# Mutations in a minibinder against a bacterial RCK C-terminal domain-containing protein

Target, a bacterial RCK C-terminal domain-containing protein: MKLLDKIRTVDFIDGYAMAEIPVPPSFVGKSIKEIQMRSRYGVNILMIKRMTDDEKFQQIVPSANEILRPTDKLILLGKNKEIQIFKHIG

Starting binder: GLDLEAWARRSVRFAVRSIEAIERGEPGSDESRYILAKLRADDPEALRALRRATRVIEEEEAQ

Computed backbone of the complex, before any changes:
């Protein structure tokens, strides 16, 4: 059973896409600043969704120093090509 | 028009509302200022796309 196969993508406007992805394992424990999402991957992080105690998600606009957790979801904005890289994580 | 699922519509509205609140000088978190500054500096085209998408969504919901 794949409990975390929850990647959601929508086409947007002007060749952009939005995606909701689980935090990749290699990003866990790193800050938003450290992963350098825009400069390394060409993708913007708009917000994270973080699980509350009752297993629901809340939207958080992260600071540069916010540390990514394994249960977080990233809400991304980028060109379709760059977003495609993350559709296949997992 | 845009065929966005509810999660994406909420995300777009949340992001743009956060940006607009900062631009109006409302008390906001340093987090919202960081994200806005990154978009303005590094990917202004993406910021424009967010704003255009919000207008399209609002027009569709108004009709």
């Amino acid at each position: 059973m794949k409990l975390l196969d929850k990647i959601r993508t929508v086409d947007f406007i002007d060749g952009y896409a939005m995606a909701e992805i689980p935090v990749p394992p290699s990003f866990v424990g790193k800050s938003i600043k450290e992963i350098q999402m825009r400069s390394r991957y060409g993708v913007n992080i708009l917000m994270i969704k973080r699980m509350t105690d009752d297993e629901k998600f809340q939207q958080i606009v992260p600071s540069a120093n916010e540390i990514l957790r394994p249960t977080d979801k990233l809400i991304l904005l980028g060109k379709n090509k760059e977003i495609q890289i993350f559709k296949h994580i997992g | 028009g845009l065929d966005l699922e509810a999660w994406a519509r909420r995300s777009v509205r949340f992001a743009v509302r956060s940006i607009e609140a900062i631009e109006r000088g409302e008390p906001g978190s340093d987090e919202s200022r960081y994200i806005l500054a990154k978009l303005r500096a590094d990917d202004p085209e993406a910021l424009r796309a967010l704003r255009r998408a919000t207008r399209v969504i609002e027009e569709e919901e108004a009709q």

All structures and outcomes were computed predictions, and binding was never measured.

1. The first candidate changed binder aspartate 43 to glutamate and alanine 49 to leucine, and was predicted to be very harmful. Loop residue Asp43 had formed hydrogen bonds with target Tyr16 and Asn44 and a salt bridge with target Arg38. A longer acid may not fit there, but no reliable complex emerged to check this.

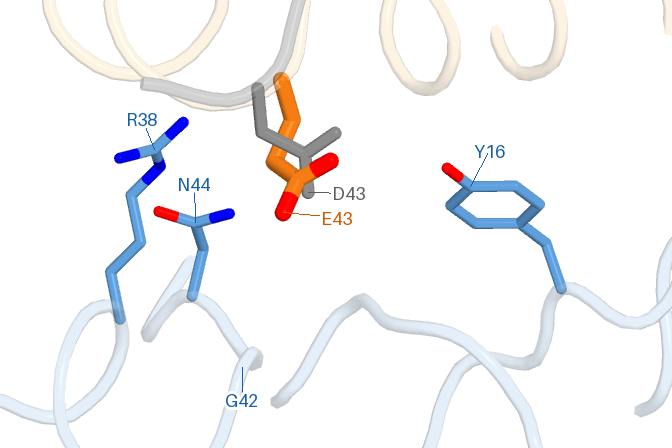
Aspartate 43 to glutamate, with the old side chain gray, the new one orange, and target Tyr16, Arg38 and Asn44 blue. Each close-up shows one of several predicted models, with close polar atoms joined by dashes; the text follows the consensus of the predictions, so the two can differ.

2. Mutating isoleucine 35 to threonine and alanine 49 to valine was predicted to boost binding greatly, making this candidate the incumbent. In helix 2, Ile35 had rested against target Val61, whereas Thr35 hydrogen-bonded to the backbone of target Ile45 and Leu46. Val49 kept alanine's contacts with target Phe12 and Tyr16. Either polar pairing or fuller packing could have contributed.

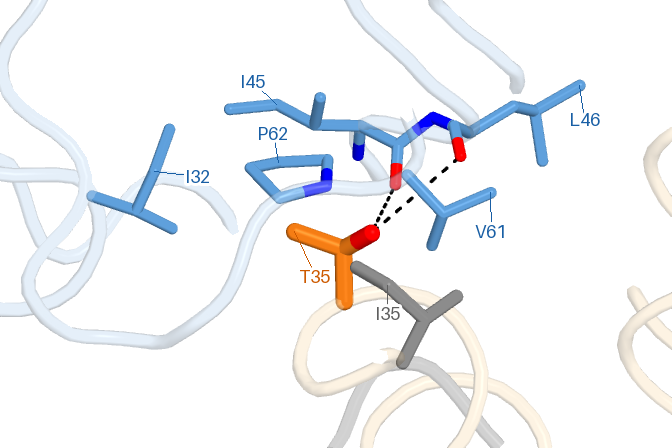
Isoleucine 35 to threonine, with target Ile45, Leu46, Val61 and Pro62.

3. With valine 12 to alanine and glutamate 45 to tyrosine, predicted affinity was lower. Ala12, in helix 1, no longer reached target Phe12 and Met18. Tyr45, in helix 3, replaced a nearby like charge with a hydrogen bond to target Asp14, but gave up the salt bridge to target Lys79.

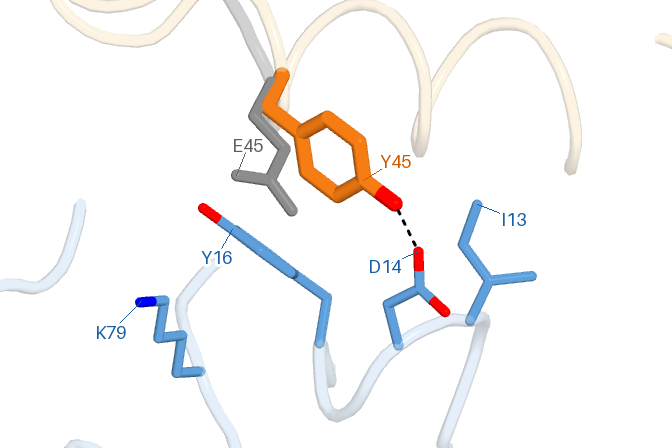
Glutamate 45 to tyrosine, with target Asp14, Tyr16 and Lys79.

4. The candidate carrying serine 11 to glycine and serine 32 to glutamate outperformed the incumbent in silico and replaced it. Gly11 largely surrendered serine's contacts with target Met18 and Met47, while binder Trp7 moved toward target Met47, Lys49 and Phe57. Glu32 gained a backbone hydrogen bond to target Ser63. Neither mutation could be credited alone.

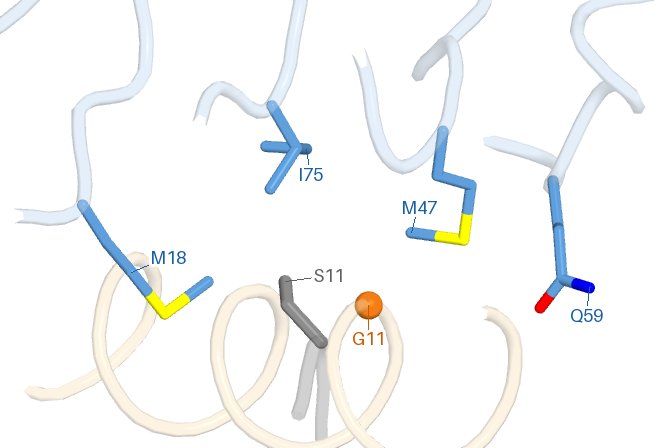
Serine 11 to glycine, with target Met18 and Met47.

5. Lysine 38 to arginine and aspartate 42 to glutamate, both in helix 2, were predicted to diminish binding sharply. Asp42 had lain against target Arg38, which binder Lys38 only grazed. Although both charges were preserved, the binder could not be placed reliably, and the cause remained unclear.

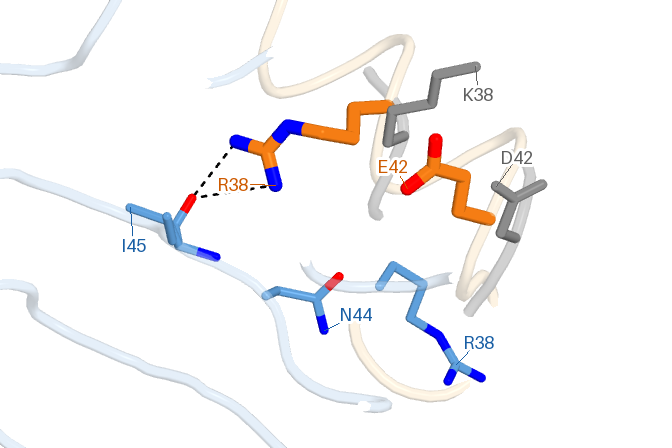
Aspartate 42 to glutamate and lysine 38 to arginine, with target Arg38 and Asn44.

6. Changing leucine 4 to glutamate, tyrosine 34 to isoleucine and leucine 50 to tryptophan gave much lower predicted affinity. No dependable binding mode was found. Glu4 may have been repelled by target Glu20, Ile34 may have lost tyrosine's contacts with target Lys33 and Ser63, or Trp50 may have crowded target Leu46 and Leu77.

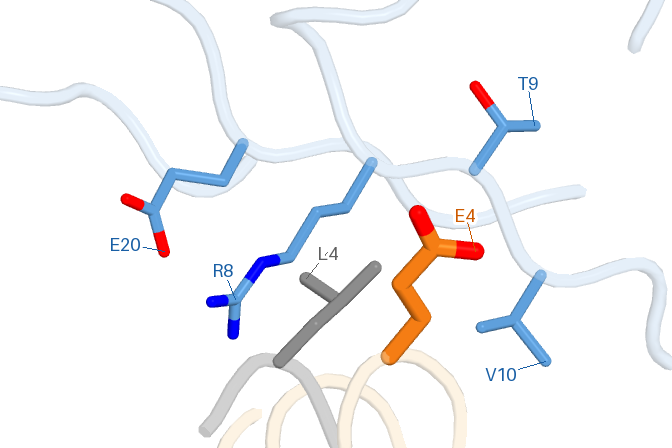
Leucine 4 to glutamate, with target Arg8, Val10 and Glu20.

7. Alanine 46 to leucine with leucine 50 to glutamate was predicted to be severely harmful. In helix 3, Ala46 had met target Tyr16, and Leu50 had met target Leu46 and Leu77. The new arrangement was uncertain, but a charge against two leucines would plausibly be costly.

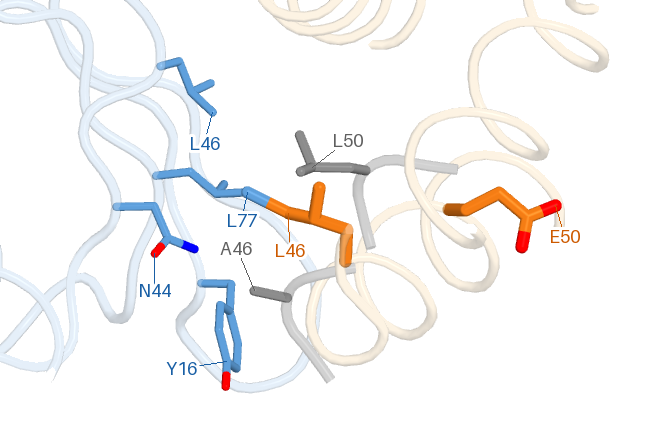
Alanine 46 to leucine and leucine 50 to glutamate, with target Tyr16, Leu46 and Leu77.

8. A candidate combining alanine 21 to arginine and lysine 38 to arginine underperformed badly in silico. Position 21 made no lasting target contact before or after, and binder Arg38 only brushed target Arg38 and Ser39. Binder Trp7 shifted back toward target Arg8, but the contacts did not explain so large a loss.

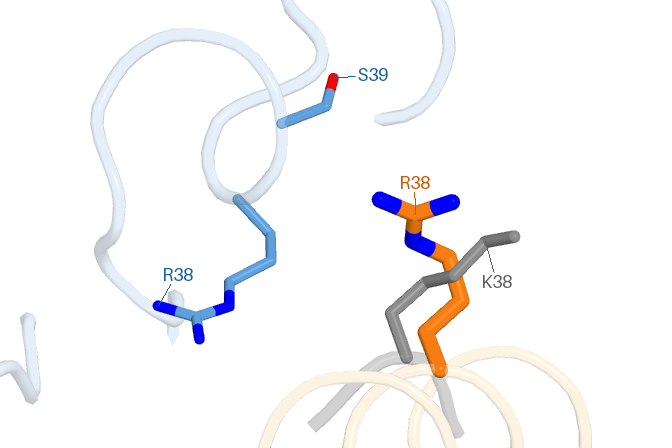
Lysine 38 to arginine, with target Arg38 and Ser39.

9. Glutamate 32 to glutamine and alanine 46 to methionine left predicted affinity far lower. Gln32 lost the backbone bond to target Ser63. Met46 reached beyond target Tyr16 to Asn44 and Leu77, while binder Asp43 lost its hydrogen bond to that tyrosine, suggesting that added bulk disturbed the neighboring polar contacts.

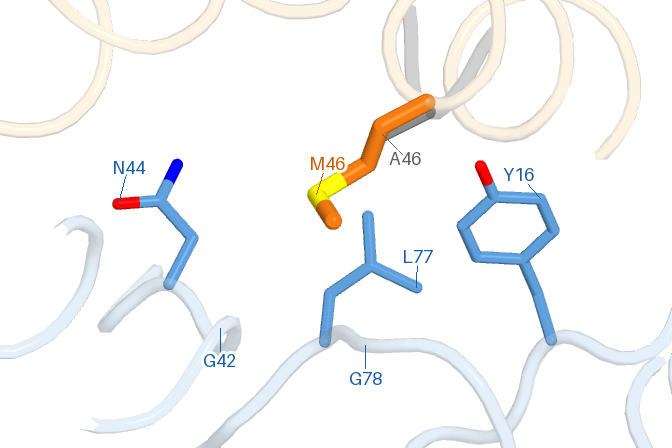
Alanine 46 to methionine, with target Tyr16, Asn44 and Leu77.

10. Together, phenylalanine 14 to aspartate, glutamate 31 to leucine and alanine 53 to histidine were predicted to diminish binding greatly. Phe14, in helix 1, had covered target Met47, Gln59, Val61 and Pro62, a largely nonpolar patch that Asp14 abandoned. The binder shifted, and Leu31 left target Ala64 to occupy much of that patch. Position 53 stayed against target Phe12.

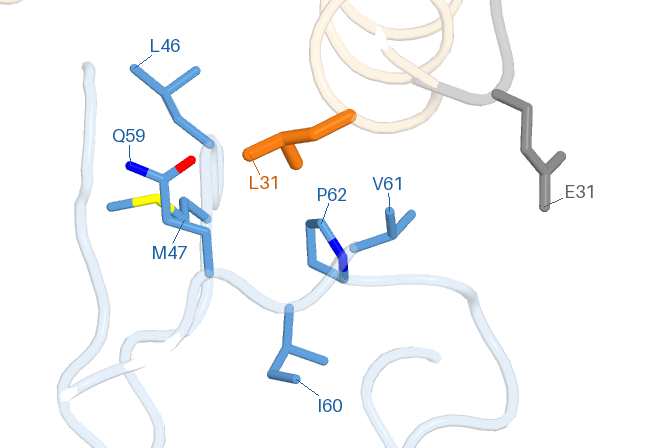
Glutamate 31 to leucine, with target Met47, Gln59 and Val61 and the old binder superposed on the new pose.

11. Mutating tryptophan 7 to alanine and alanine 53 to leucine was predicted to be highly harmful. Trp7, in helix 1, had spanned target Met47, Lys49 and Phe57 through Gln59, an area that a methyl group could hardly cover. Leu53 also lost alanine's contact with target Phe12.

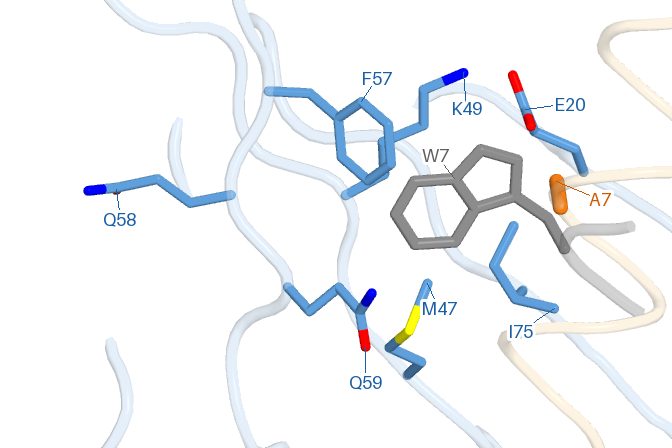
Tryptophan 7 to alanine, with target Met47, Lys49, Phe57 and Gln59.

12. With arginine 10 to glutamate, serine 18 to asparagine and alanine 53 to valine, predicted affinity was higher, and the candidate became the incumbent. Glu10 largely relinquished arginine's contacts with target Met47 and Gln59, Asn18 newly grazed target Val61, and binder Trp7 returned to target Arg8, Thr9 and Val10. Val53 may have fitted target Phe12 more snugly, but its effect was not isolated.

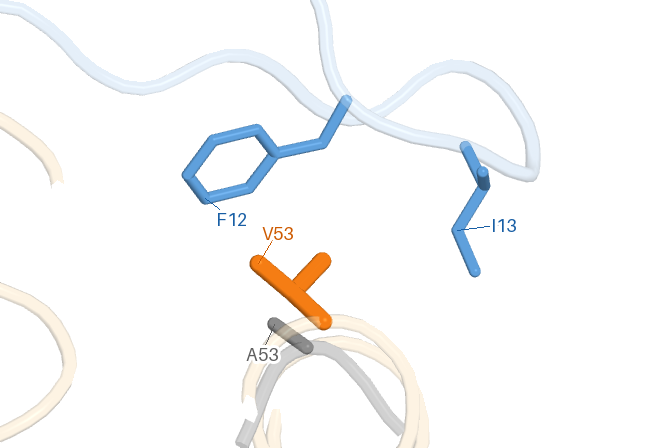
Alanine 53 to valine, with target Phe12 and Ile13.

13. Arginine 33 to glycine with lysine 38 to arginine underperformed in silico. Gly33 kept little of arginine's contact with target Val61, and position 38 remained peripheral. Binder Glu31 and Tyr34 lost backbone bonds to target Ala64 and Pro62, perhaps because glycine loosened the loop.

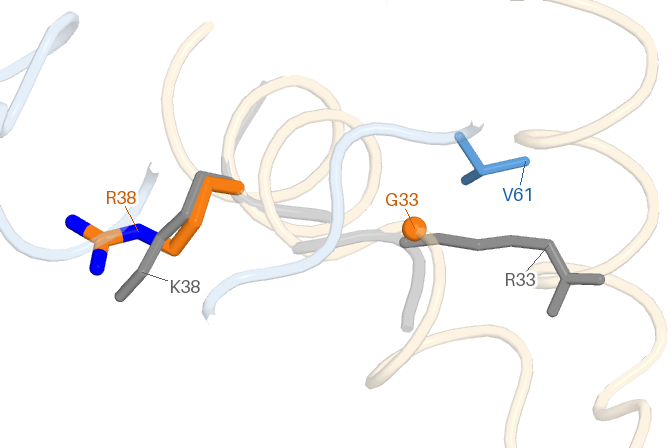
Arginine 33 to glycine and lysine 38 to arginine, with target Val61.

14. Leucine 39 to phenylalanine and leucine 50 to arginine were predicted to diminish binding severely. Leu39 had adjoined target Asn44, and Leu50 target Leu46 and Leu77. No trustworthy complex resulted, so crowding by the ring and burial of the charge were only possible explanations.

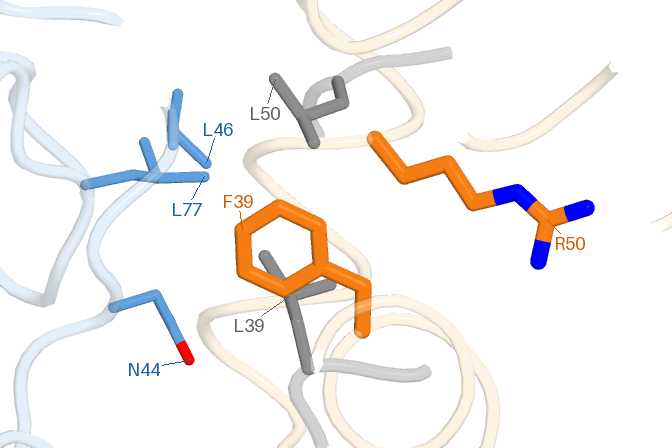
Leucine 39 to phenylalanine and leucine 50 to arginine, superposed on the earlier pose, with target Asn44, Leu46 and Leu77.

15. For alanine 21 to arginine with glutamate 32 to serine, predicted affinity was lower. Position 21 again made no lasting target contact. Ser32 formed a backbone bond to target Ser63, which Glu32 had only skimmed in this incumbent. However, binder Tyr34 lost its packing against target Lys33 and Ser63 and its bond to target Pro62, possibly outweighing that gain.

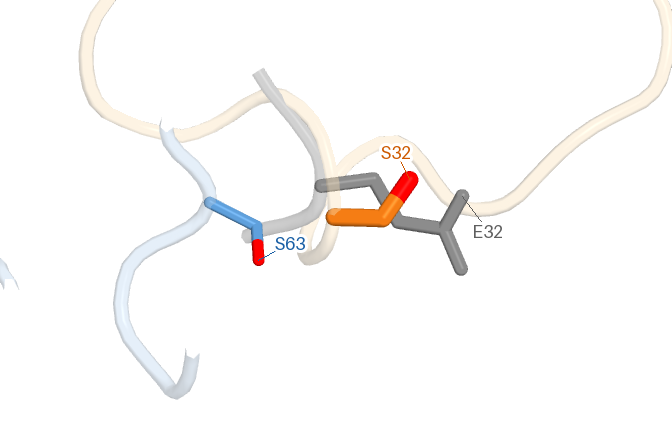
Glutamate 32 to serine, with target Ser63.

16. Combining glutamate 10 to isoleucine, alanine 15 to valine and glutamate 32 to tyrosine was predicted to be very harmful. Position 10 stayed marginal, and position 15 remained against target Leu46, whose backbone gained a hydrogen bond with Tyr32. Binder Glu31 lost its bond to target Ala64 and binder Arg33 left target Val61, suggesting that the ring rearranged the loop.

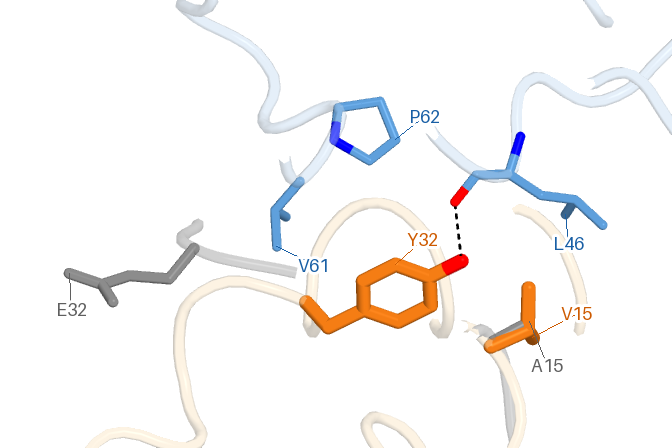
Glutamate 32 to tyrosine and alanine 15 to valine, with target Leu46, Val61 and Pro62 and the old binder superposed on the new pose.

Candidate 12, which inherited the mutations of candidates 2 and 4, was best overall and far outperformed the starting binder in silico.

Final binder: GLDLEAWAREGVRFAVRNIEAIERGEPGSDEERYTLAKLRADDPEALRVLRRVTRVIEEEEAQ

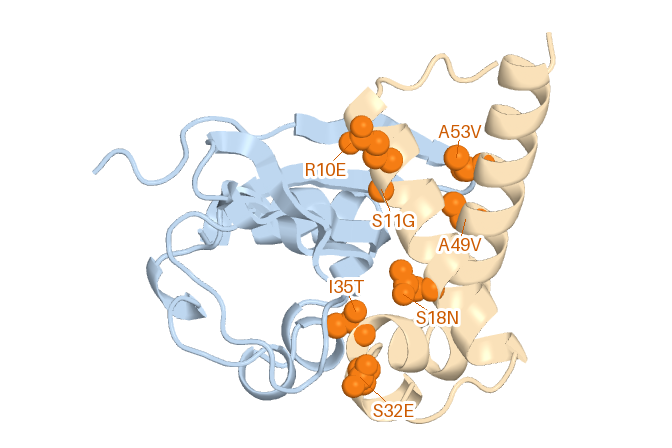
The final complex, with the target pale blue, the binder pale orange and side chains differing from the start as orange spheres.

The predictions favored nonpolar binder side chains over the target's strands: large aromatics at 7 and 14, valine at 12, 49 and 53 around target Phe12, and leucine at 50 against target Leu46 and Leu77. Favored polar contacts joined binder Thr35 to the target backbone, binder Asp43 to target Tyr16, Arg38 and Asn44, and binder Glu45 to target Lys79. The predictions also favored a small residue at binder position 46 and backbone bonds from binder residues 31 to 35 to target Pro62 and Ala64. They disfavored candidates with charge or bulk at 50, bulk at 46, smaller side chains at 7, 12 or 14, or arginine at 21 or 38. Because mutations were always combined, these positional preferences remained inferences.